# Fitting an antibody Fv to the arginine-rich helices of RicR

One arginine stood out on this target: it projected from a helix crowded with basic side chains into a cluster of the antibody's aspartates and aromatic rings. The target was RicR, the copper-sensing transcriptional repressor of Mycobacterium tuberculosis. Every structure and binding outcome here came from computation, with nothing measured.

RicR sequence: TAAHGYTQQKDNYAKRLRRVEGQVRGIARMIEEDKYCIDVLTQISAVTSALRSVALNLLDEHLSHCVTRAVAEGGPGADGKLAEASAAIARLVRS

Starting Fv: VH: EVQLVQSGAEVKKPGESLKISCKGSGYTSTDDYIGWVRQMPGKGLEWMGMIQLDNGVTYYSEKFKVQVTISADKSISTAYLQWSSLKASDTAMYYCARDDIDYGFAFVYWGQGTLVTVSS VL: DIVMTQTPLSLSVTPGQPASISCRSSQSLTKDSSTSYLHWYLQKPGQSPQLLIYEASKRASGVPDRFSGSGSGTDFTLKISRVEAEDVGVYYCMQNWNPPYTFGQGTKVEIK

Modelled complex:
Amino acid sequence: TAAHGYTQQKDNYAKRLRRVEGQVRGIARMIEEDKYCIDVLTQISAVTSALRSVALNLLDEHLSHCVTRAVAEGGPGADGKLAEASAAIARLVRS
Amino acid sequence: EVQLVQSGAEVKKPGESLKISCKGSGYTSTDDYIGWVRQMPGKGLEWMGMIQLDNGVTYYSEKFKVQVTISADKSISTAYLQWSSLKASDTAMYYCARDDIDYGFAFVYWGQGTLVTVSS
Amino acid sequence: DIVMTQTPLSLSVTPGQPASISCRSSQSLTKDSSTSYLHWYLQKPGQSPQLLIYEASKRASGVPDRFSGSGSGTDFTLKISRVEAEDVGVYYCMQNWNPPYTFGQGTKVEIK
């Protein structure tokens, strides 16, 4: 399902994840340098928010694709795509 | 075309507060970062920190994390740099800049700078 | 913090001659032997910084081809094949490998 909903911007998603990767490297360096624990926790929270932003952009593109396909197709295929999207939203909300 | 417009030059006294702004336009995404860079008179560039407009996430250089507050109002595409109590050593040019995914998230777009002068 | 060290700190160049600026980082800035998180900026007198080279070797839009970048790991070089009067200013390397991001000290380039 990922390939269908975000294929047009795959390169951009990979780049955004690499920026988050750099932020995680920064946290690892803070630990290596014995930085204050609360400062590390603050940065972990920041990275989590950054990762969530990537997840929301990915989901938004997938939902747009699913809605477009549902309008074009109708019937059981459309219902399946919409159910898949709904399940992904539920997982993201619970995370 | 992407533009960053900063608030005007400031002349302040030690102990006063200050909040300068950086307003962006001409871009379609709020998930890029706005960074702040200090340049003291005759000196090089210093990265102070950055903020992601979309979620308010901030990163600070250790040197600046207790000296300034970086904030944003995403509804008007504006980032802020704020001091609660200015010192003479805060006299400098302050630039904002925005990163760009197509340039390896290098800071590509720069504001015109805000000169802050702190003197008695 | 990743320390970025530029050499030389000052250059006087005869117009039309080449110039070379070195940037060394305290740790590798290169992922998978291919992508380098190292960028070069020029600040002309009285102006905001402008991006010249991103990811060590890629020219930003509008940058003349007399500017080139190379290097990987911890050692990076900016070259100007023939220096022109408009190239005067201070050149900075900058890393975005991880926060906090850091600049080199700057290299002032002048025409003699």

Numbering is sequential along each chain, not an antibody scheme. Binder residues carry VH or VL, and unprefixed residues are RicR's. Each candidate was built on the incumbent, the best design so far.

## VH Asp32Ser, Val57Ala, Ile101Glu and VL Lys31Tyr

VH Asp32 formed salt bridges with Arg16 and Arg19, VH Val57 touched Ala46, VH Ile101 lay against Asn12, Lys15 and Arg16, and VL Lys31 paired with Glu21. Grafting these mutations onto the starting Fv loosened its predicted grip.

VH Glu101 paired with Arg16, VH Ala57 still reached Ala46 and VL Tyr31 met Arg18, but VH Ser32 only grazed Arg19. The lost bridges and packing probably outweighed the gains.

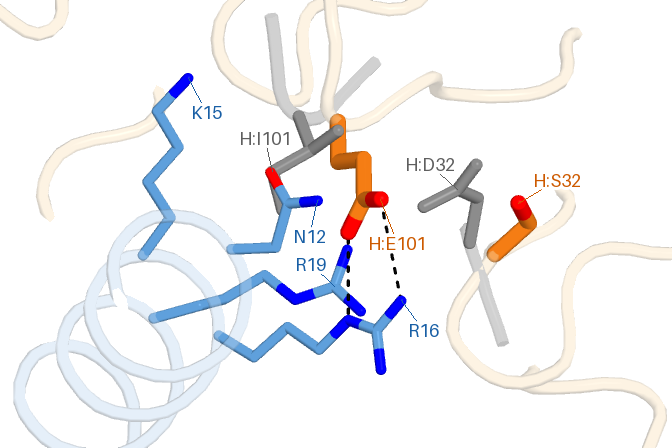
VH Ile101Glu and Asp32Ser near Asn12, Lys15, Arg16 and Arg19, with old side chains gray, new ones orange and target residues blue. In every panel, a dashed line is a polar contact in that particular model; the text goes by what most predictions agree on, which may be fewer bonds.

## VH Phe105Asp and VL Asn98Glu

VH Phe105, in CDR-H3, rested on Lys15, Arg16 and Arg19, and VL Asn98, in CDR-L3, on Arg25 and Gly26. If these mutations went ahead, the prediction ran, the incumbent would be matched.

VH Asp105 bridged to Arg18 and Arg19, and VL Glu98 to Arg29. Charge pairing may simply have offset the lost aromatic packing.

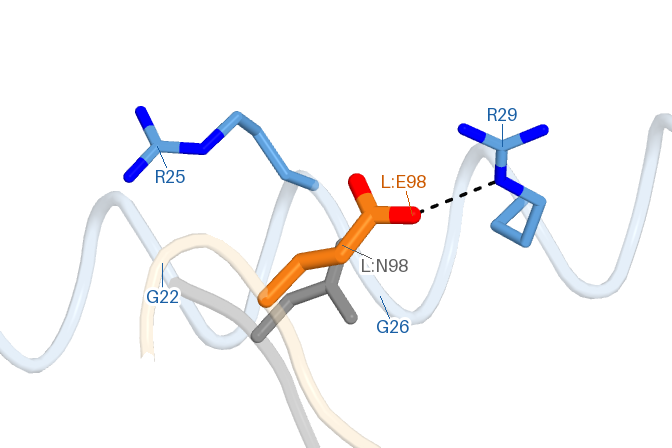
VL Asn98Glu beside Gly22, Arg25, Gly26 and Arg29.

## VL Lys31Tyr and Trp97Asp

VL Lys31 paired with Glu21, while VL Trp97 held Arg25 through packing and a backbone hydrogen bond. For this candidate, predicted binding was steady.

VL Asp97 formed a salt bridge with Arg25 and VL Tyr31 leaned on it, perhaps standing in for the missing indole.

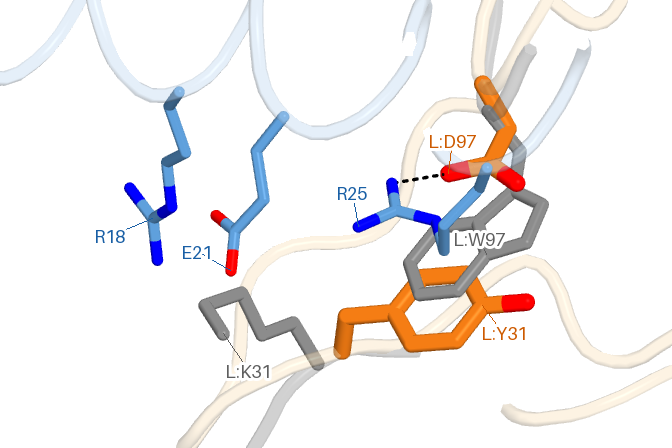
VL Trp97Asp and Lys31Tyr near Arg18, Glu21 and Arg25.

## VH Asn55Tyr and VL Thr35Asp, Asn98Glu

VH Asn55, in CDR-H2, hydrogen-bonded to the Ser49 backbone, VL Thr35 had no stable partner, and VL Asn98 touched Arg25 and Gly26. So here's the deal: this candidate was predicted to bind slightly better, and it became the incumbent.

VH Tyr55 lay against Ser49, VL Glu98 paired with Arg29, and VL Asp35 stayed unengaged. The ring, the salt bridge or both could have helped.

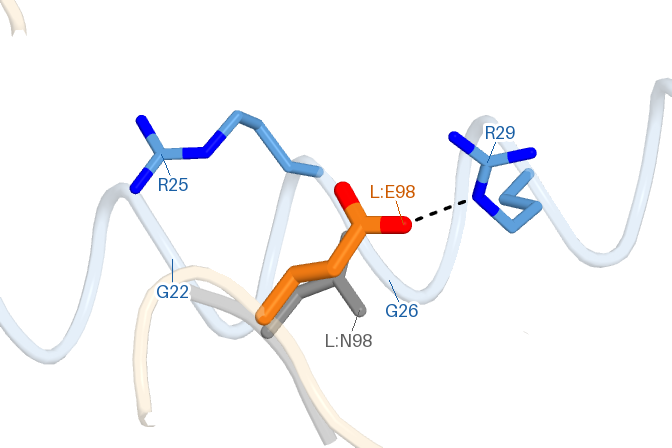
VL Asn98Glu with Gly22, Arg25, Gly26 and Arg29.

## VH Asp32Ser, Tyr55Asn, Thr58Ile and Phe105Asp

In this incumbent, VH Asp32 paired with Arg16, VH Tyr55 covered Ser49, VH Thr58 made a backbone hydrogen bond to Gln43, and VH Phe105 spanned Lys15, Arg16 and Arg19. Grafting the set on weakened the modelled grip.

VH Asp105 bridged to Arg18 and Arg19, but the other replacements hardly reached RicR, which likely cost more than the bridges returned.

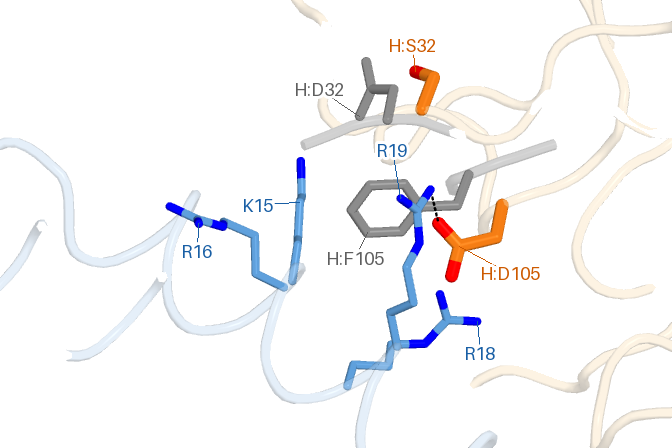
VH Phe105Asp and Asp32Ser near Lys15, Arg16, Arg18 and Arg19.

## VH Asp32Ser, Ile101Leu and VL Lys31Ser, Trp97Tyr

VH Asp32 and VL Lys31 paired with Arg16 and Glu21 respectively, VH Ile101 touched Asn12, Lys15 and Arg16, and VL Trp97 held Arg25. If these went in, the incumbent was expected to be equalled.

VH Leu101 and VL Tyr97 preserved their predecessors' contacts. The serines gave up the salt bridges, suggesting those were dispensable here, though a new one between VH Glu62 and Lys35 may have compensated.

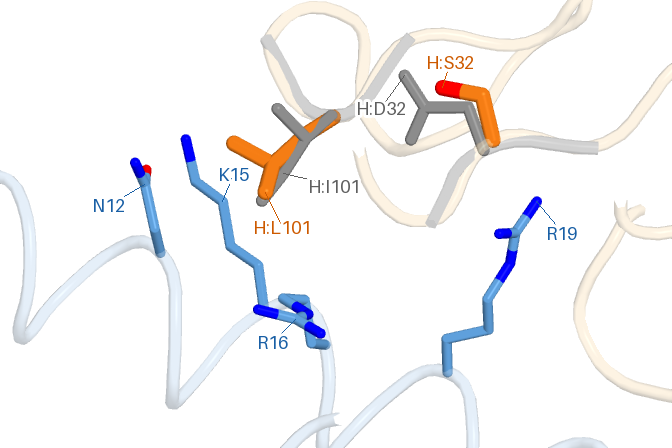
VH Ile101Leu and Asp32Ser beside Asn12, Lys15, Arg16 and Arg19.

## VH Tyr55Ser and VL Glu98Asn

VH Tyr55 sat on Ser49, while VL Glu98 touched Arg25 and bridged to Arg29. For this pair, computed binding was lower.

VH Ser55 merely brushed Ser53, and VL Asn98 settled against Gly22 and Gly26. The ring and the charge left together, so either loss could have been responsible.

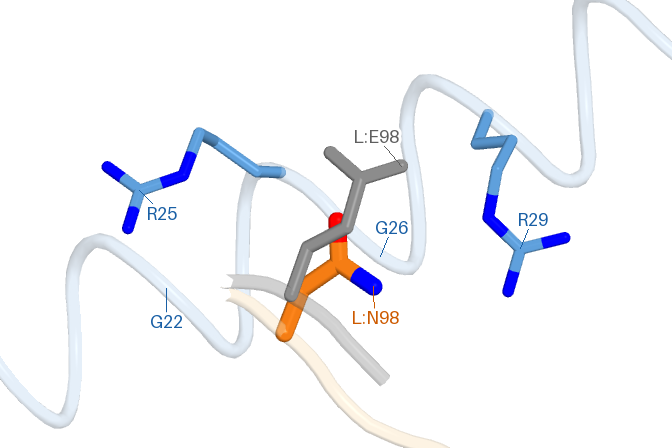
VL Glu98Asn near Gly22, Arg25, Gly26 and Arg29.

## VL Tyr37Gln and Trp97Glu

VL Tyr37 skimmed Arg18, and VL Trp97 lay along Arg25. The deal with this candidate was that it bound about the same in the model.

VL Gln37 pressed against Arg18, and VL Glu97 bridged to Arg18 and Arg25. Meanwhile VH lost polar contacts with Arg16, Gln23 and Gln43, possibly cancelling the benefit.

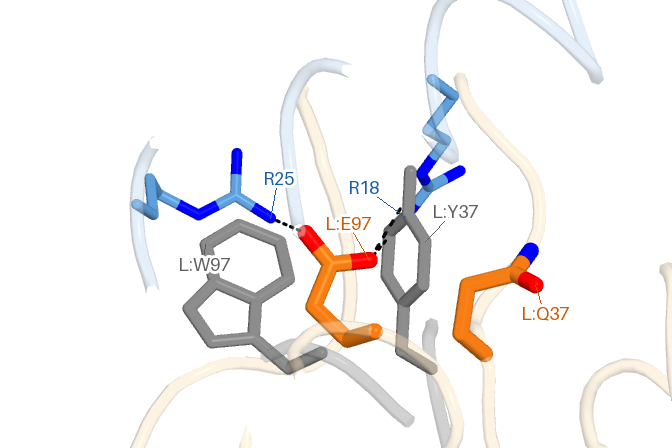
VL Trp97Glu and Tyr37Gln with Arg18 and Arg25.

## VH Asp31Tyr and VL Trp97Val

VH Asp31 touched Arg16 and hydrogen-bonded to Arg19 and Ser53, while VL Trp97 held Arg25. Grafting both mutations onto the incumbent left its predicted grip essentially unchanged.

VH Tyr31 still leaned on Arg16, and the backbone hydrogen bonds to Arg19 and Arg25 survived. Such bonds need no particular side chain, which may explain the tolerance.

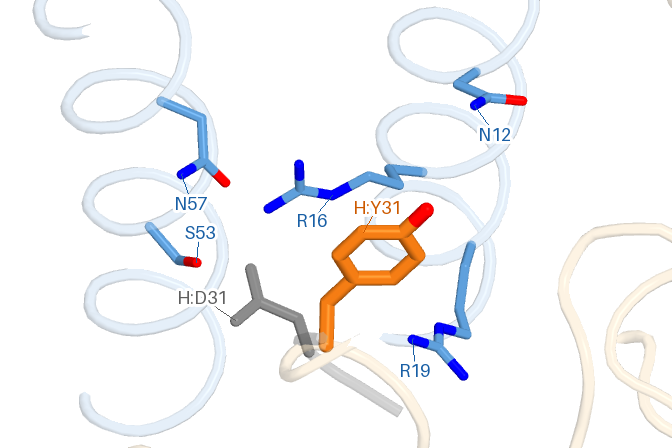
VH Asp31Tyr among Asn12, Arg16, Arg19, Ser53 and Asn57.

## VH Tyr55Phe, Thr58Ile and Phe105Asp

VH Tyr55 contacted Ser49, VH Thr58 bonded to Gln43, and VH Phe105 covered Lys15, Arg16 and Arg19. If these mutations went ahead, the incumbent was predicted to remain the better binder.

VH Phe55 and VH Ile58 kept the old contacts, and VH Asp105 bridged to Arg18 and Arg19. Nearby packing on Asn12 and Arg19 thinned, but the contacts offered no clear explanation.

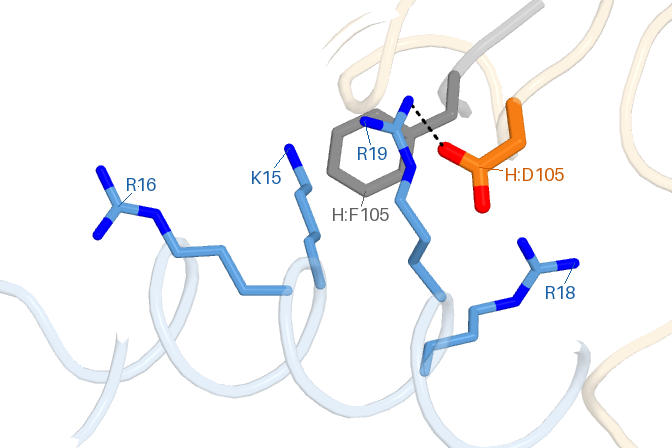
VH Phe105Asp beside Lys15, Arg16, Arg18 and Arg19.

## VL Glu98Asn and Tyr101Leu

VL Glu98 paired with Arg29, whereas VL Tyr101 had no lasting target contact. For these mutations, modelled binding was lower.

VL Asn98 touched Gly22, Arg25 and Gly26 but lost Arg29, as did VL Gln27, although VL Asp1 picked it up. That hinted at a preference for glutamate, but VL Leu101, still off the target, could have acted indirectly.

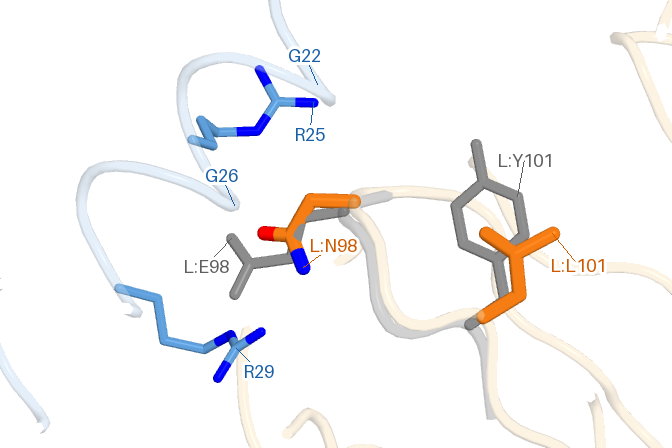
VL Glu98Asn and Tyr101Leu with Gly22, Arg25, Gly26 and Arg29.

## VH Phe105Asn and VL Lys31Asp

VH Phe105 lay across Lys15, Arg16 and Arg19, and VL Lys31 paired with Glu21. Here's the deal with this one: it was predicted to bind worse.

VH Asn105 touched and hydrogen-bonded to Arg19, and VL Asp31 bridged to Arg18. A neutral amide may have been poor payment for the ring's broad packing.

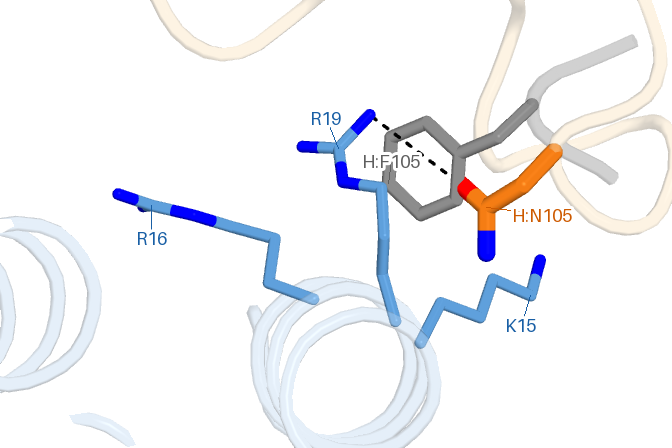
VH Phe105Asn near Lys15, Arg16 and Arg19.

## VH Val57Ala and Phe105Asp

VH Val57 touched Ala46, and VH Phe105 rested on Lys15, Arg16 and Arg19. Grafting this pair on improved the computed grip, making it the new incumbent.

VH Asp105 bridged to Arg19. VH Ala57 kept Ala46, while VH Tyr55 gained Ala50 and VH Tyr59 gained Ala46, so the smaller residue perhaps let CDR-H2 settle closer. Both mutations had appeared in losing candidates, so their value apparently depended on context.

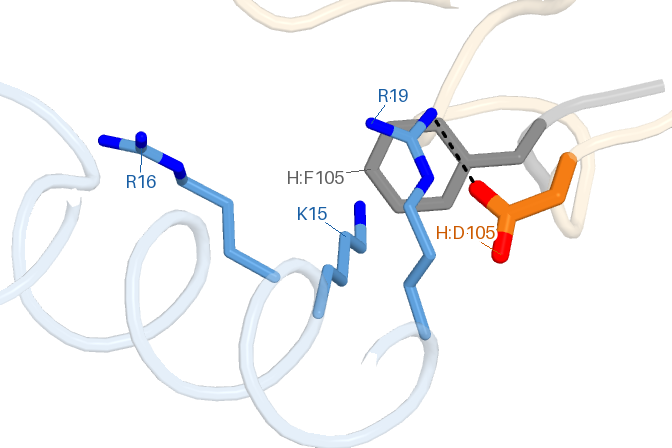
VH Phe105Asp with Lys15, Arg16 and Arg19.

## VH Asp32Ser and VL Lys31Asp

VH Asp32 now paired with Arg19, and VL Lys31 still with Glu21. If both were replaced, the model said, the incumbent would be matched.

Neither new residue made a firm contact. However, VH Asp31 took up Arg19 and VL Asp35 engaged Arg18, so neighboring acids plausibly covered the losses.

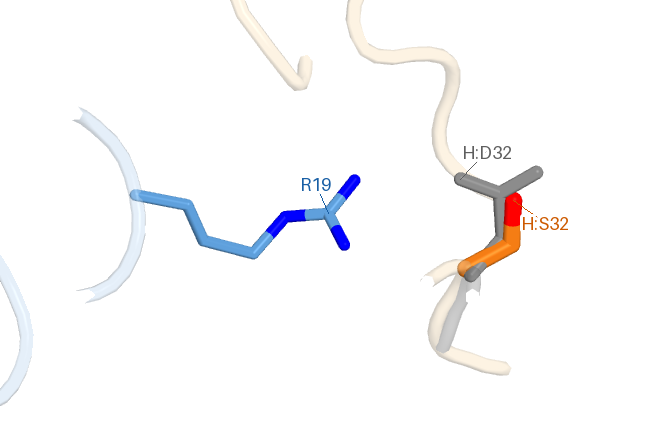
VH Asp32Ser beside Arg19.

## VH Tyr59Leu, Gly104Gln and VL Pro99Tyr

VH Tyr59 hydrogen-bonded to Gln23 and nestled against it, Gln43 and Ala46. VH Gly104 grazed Arg18, and VL Pro99 touched Gln23. For this trio, predicted binding was far lower.

VH Leu59 retained only the Gln23 packing. VH Gln104 reached Arg18, and VL Tyr99 met Gly26, Met30 and Gln43. Disturbing the fit around Gln23 was a likely cause, though replacing glycine could also have strained CDR-H3.

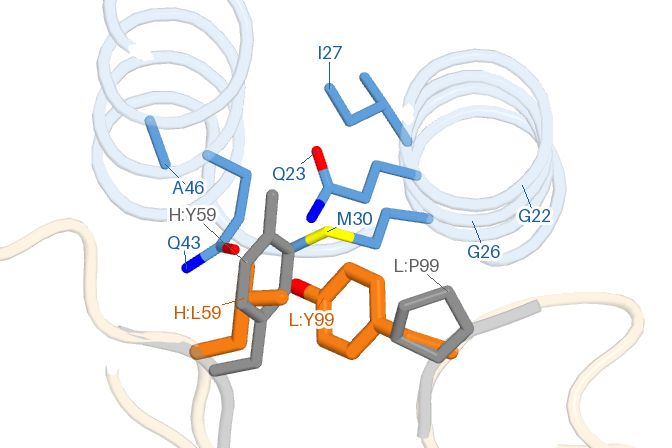
VL Pro99Tyr and VH Tyr59Leu around Gln23, Gly26, Met30, Gln43 and Ala46.

## VH Asp32Ser, Gln52Asn and VL Lys31Asp, Ser33Lys

VH Asp32 bridged to Arg19 and VL Lys31 to Glu21, while VH Gln52 and VL Ser33 had no regular partners. So here's the deal: this candidate was expected to bind better, and it took over as incumbent.

VH Asp31 and VL Asp35 again picked up Arg19 and Arg18. Since VH Asp32Ser with VL Lys31Asp had been neutral, the other two mutations seemed to tip the balance. Their contacts did not show how: VH Asn52 scarcely reached Arg19, and VL Lys33 found no stable partner.

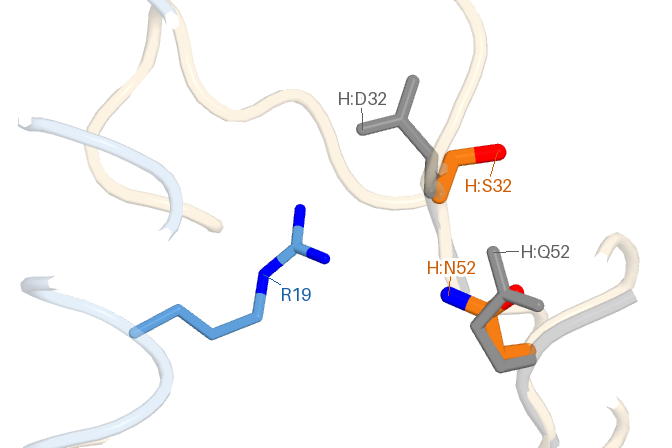
VH Asp32Ser and Gln52Asn near Arg19.

## VH Tyr55Asn, Asp102Ser and Asp105Asn

VH Tyr55 covered Ser49, Ala50 and Ser53, VH Asp102 paired with Lys15 despite lying near Asp11, and VH Asp105 bridged to Arg19. Grafting these on greatly loosened the predicted grip.

VH Asn55 kept only Ser49, VH Ser102 brushed Lys15, and VH Asn105 touched Arg19 while bonding to the Lys15 backbone. Losing ring coverage and CDR-H3 charge together probably explained the large drop.

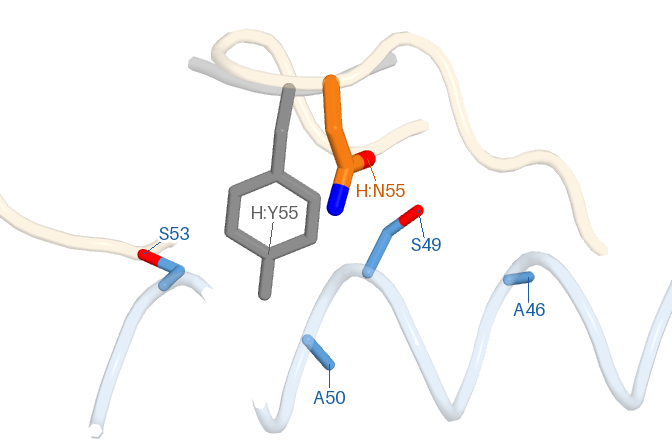
VH Tyr55Asn beside Ala46, Ser49, Ala50 and Ser53.

## VH Ala57Gly and Thr58Ile

VH Ala57 touched Ala46, and VH Thr58 bonded through its backbone to Gln43. If these went ahead, the incumbent was predicted to be matched, so it stayed.

VH Gly57 almost lost Ala46, while VH Ile58 preserved the backbone bond. Neither original side chain appeared essential.

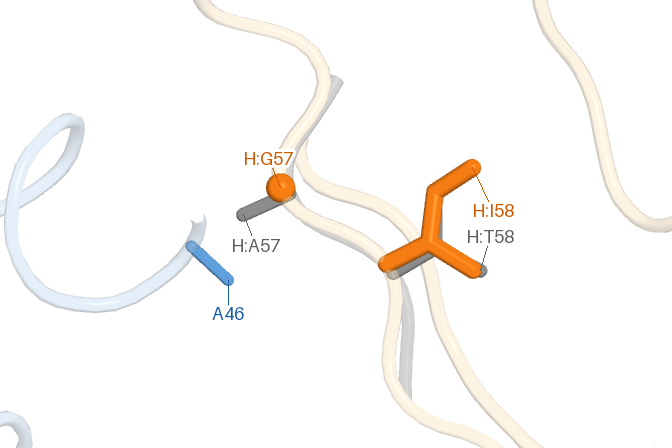
VH Thr58Ile and Ala57Gly with Ala46.

## What RicR wanted from a binder

The overall best design carried VH Asp32Ser, Gln52Asn, Asn55Tyr, Val57Ala and Phe105Asp, plus VL Lys31Asp, Ser33Lys, Thr35Asp and Asn98Glu. It was predicted to bind far better than the start, with moderate confidence in its modelled interface.

Its sequence: VH: EVQLVQSGAEVKKPGESLKISCKGSGYTSTDSYIGWVRQMPGKGLEWMGMINLDYGATYYSEKFKVQVTISADKSISTAYLQWSSLKASDTAMYYCARDDIDYGDAFVYWGQGTLVTVSS VL: DIVMTQTPLSLSVTPGQPASISCRSSQSLTDDKSDSYLHWYLQKPGQSPQLLIYEASKRASGVPDRFSGSGSGTDFTLKISRVEAEDVGVYYCMQNWEPPYTFGQGTKVEIK

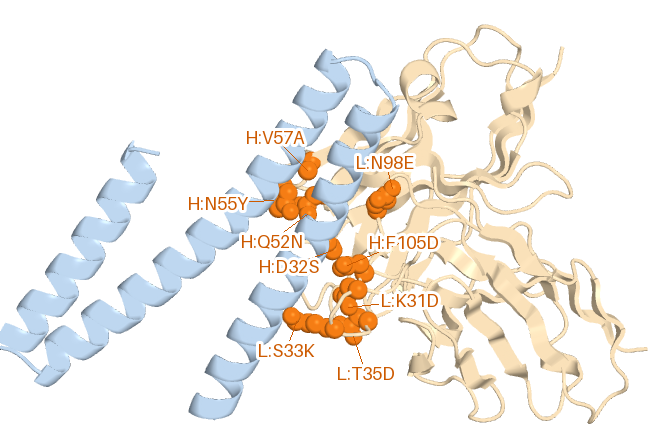
The whole final complex, with RicR pale blue, the Fv pale orange and side chains differing from the start as orange spheres.

The predictions favored acids facing the basic helix: VH Asp31, Asp99 and Asp105 around Arg19, VH Asp102 at Lys15, VL Asp35 and Glu55 at Arg18, and VL Glu98 at Arg29. Extra salt bridges were no guarantee, though. An aliphatic residue at VH 101 kept packing that glutamate lost, and candidates with aromatic, acidic or aliphatic residues at VL 97 fared alike.

On the uncharged surface, the predictions favored tyrosines: VH Tyr55 over Ser49, Ala50 and Ser53, and VH Tyr59 against Gln23, Gln43 and Ala46, with a small residue at VH 57 and proline at VL 99.

The changes to avoid were replacing VH Tyr55, even with phenylalanine, neutralizing VL Glu98 or the CDR-H3 acids, and rebuilding the contacts around Gln23. Each accompanied lower predicted binding, but always alongside other mutations, so the blame on any single position remained an inference.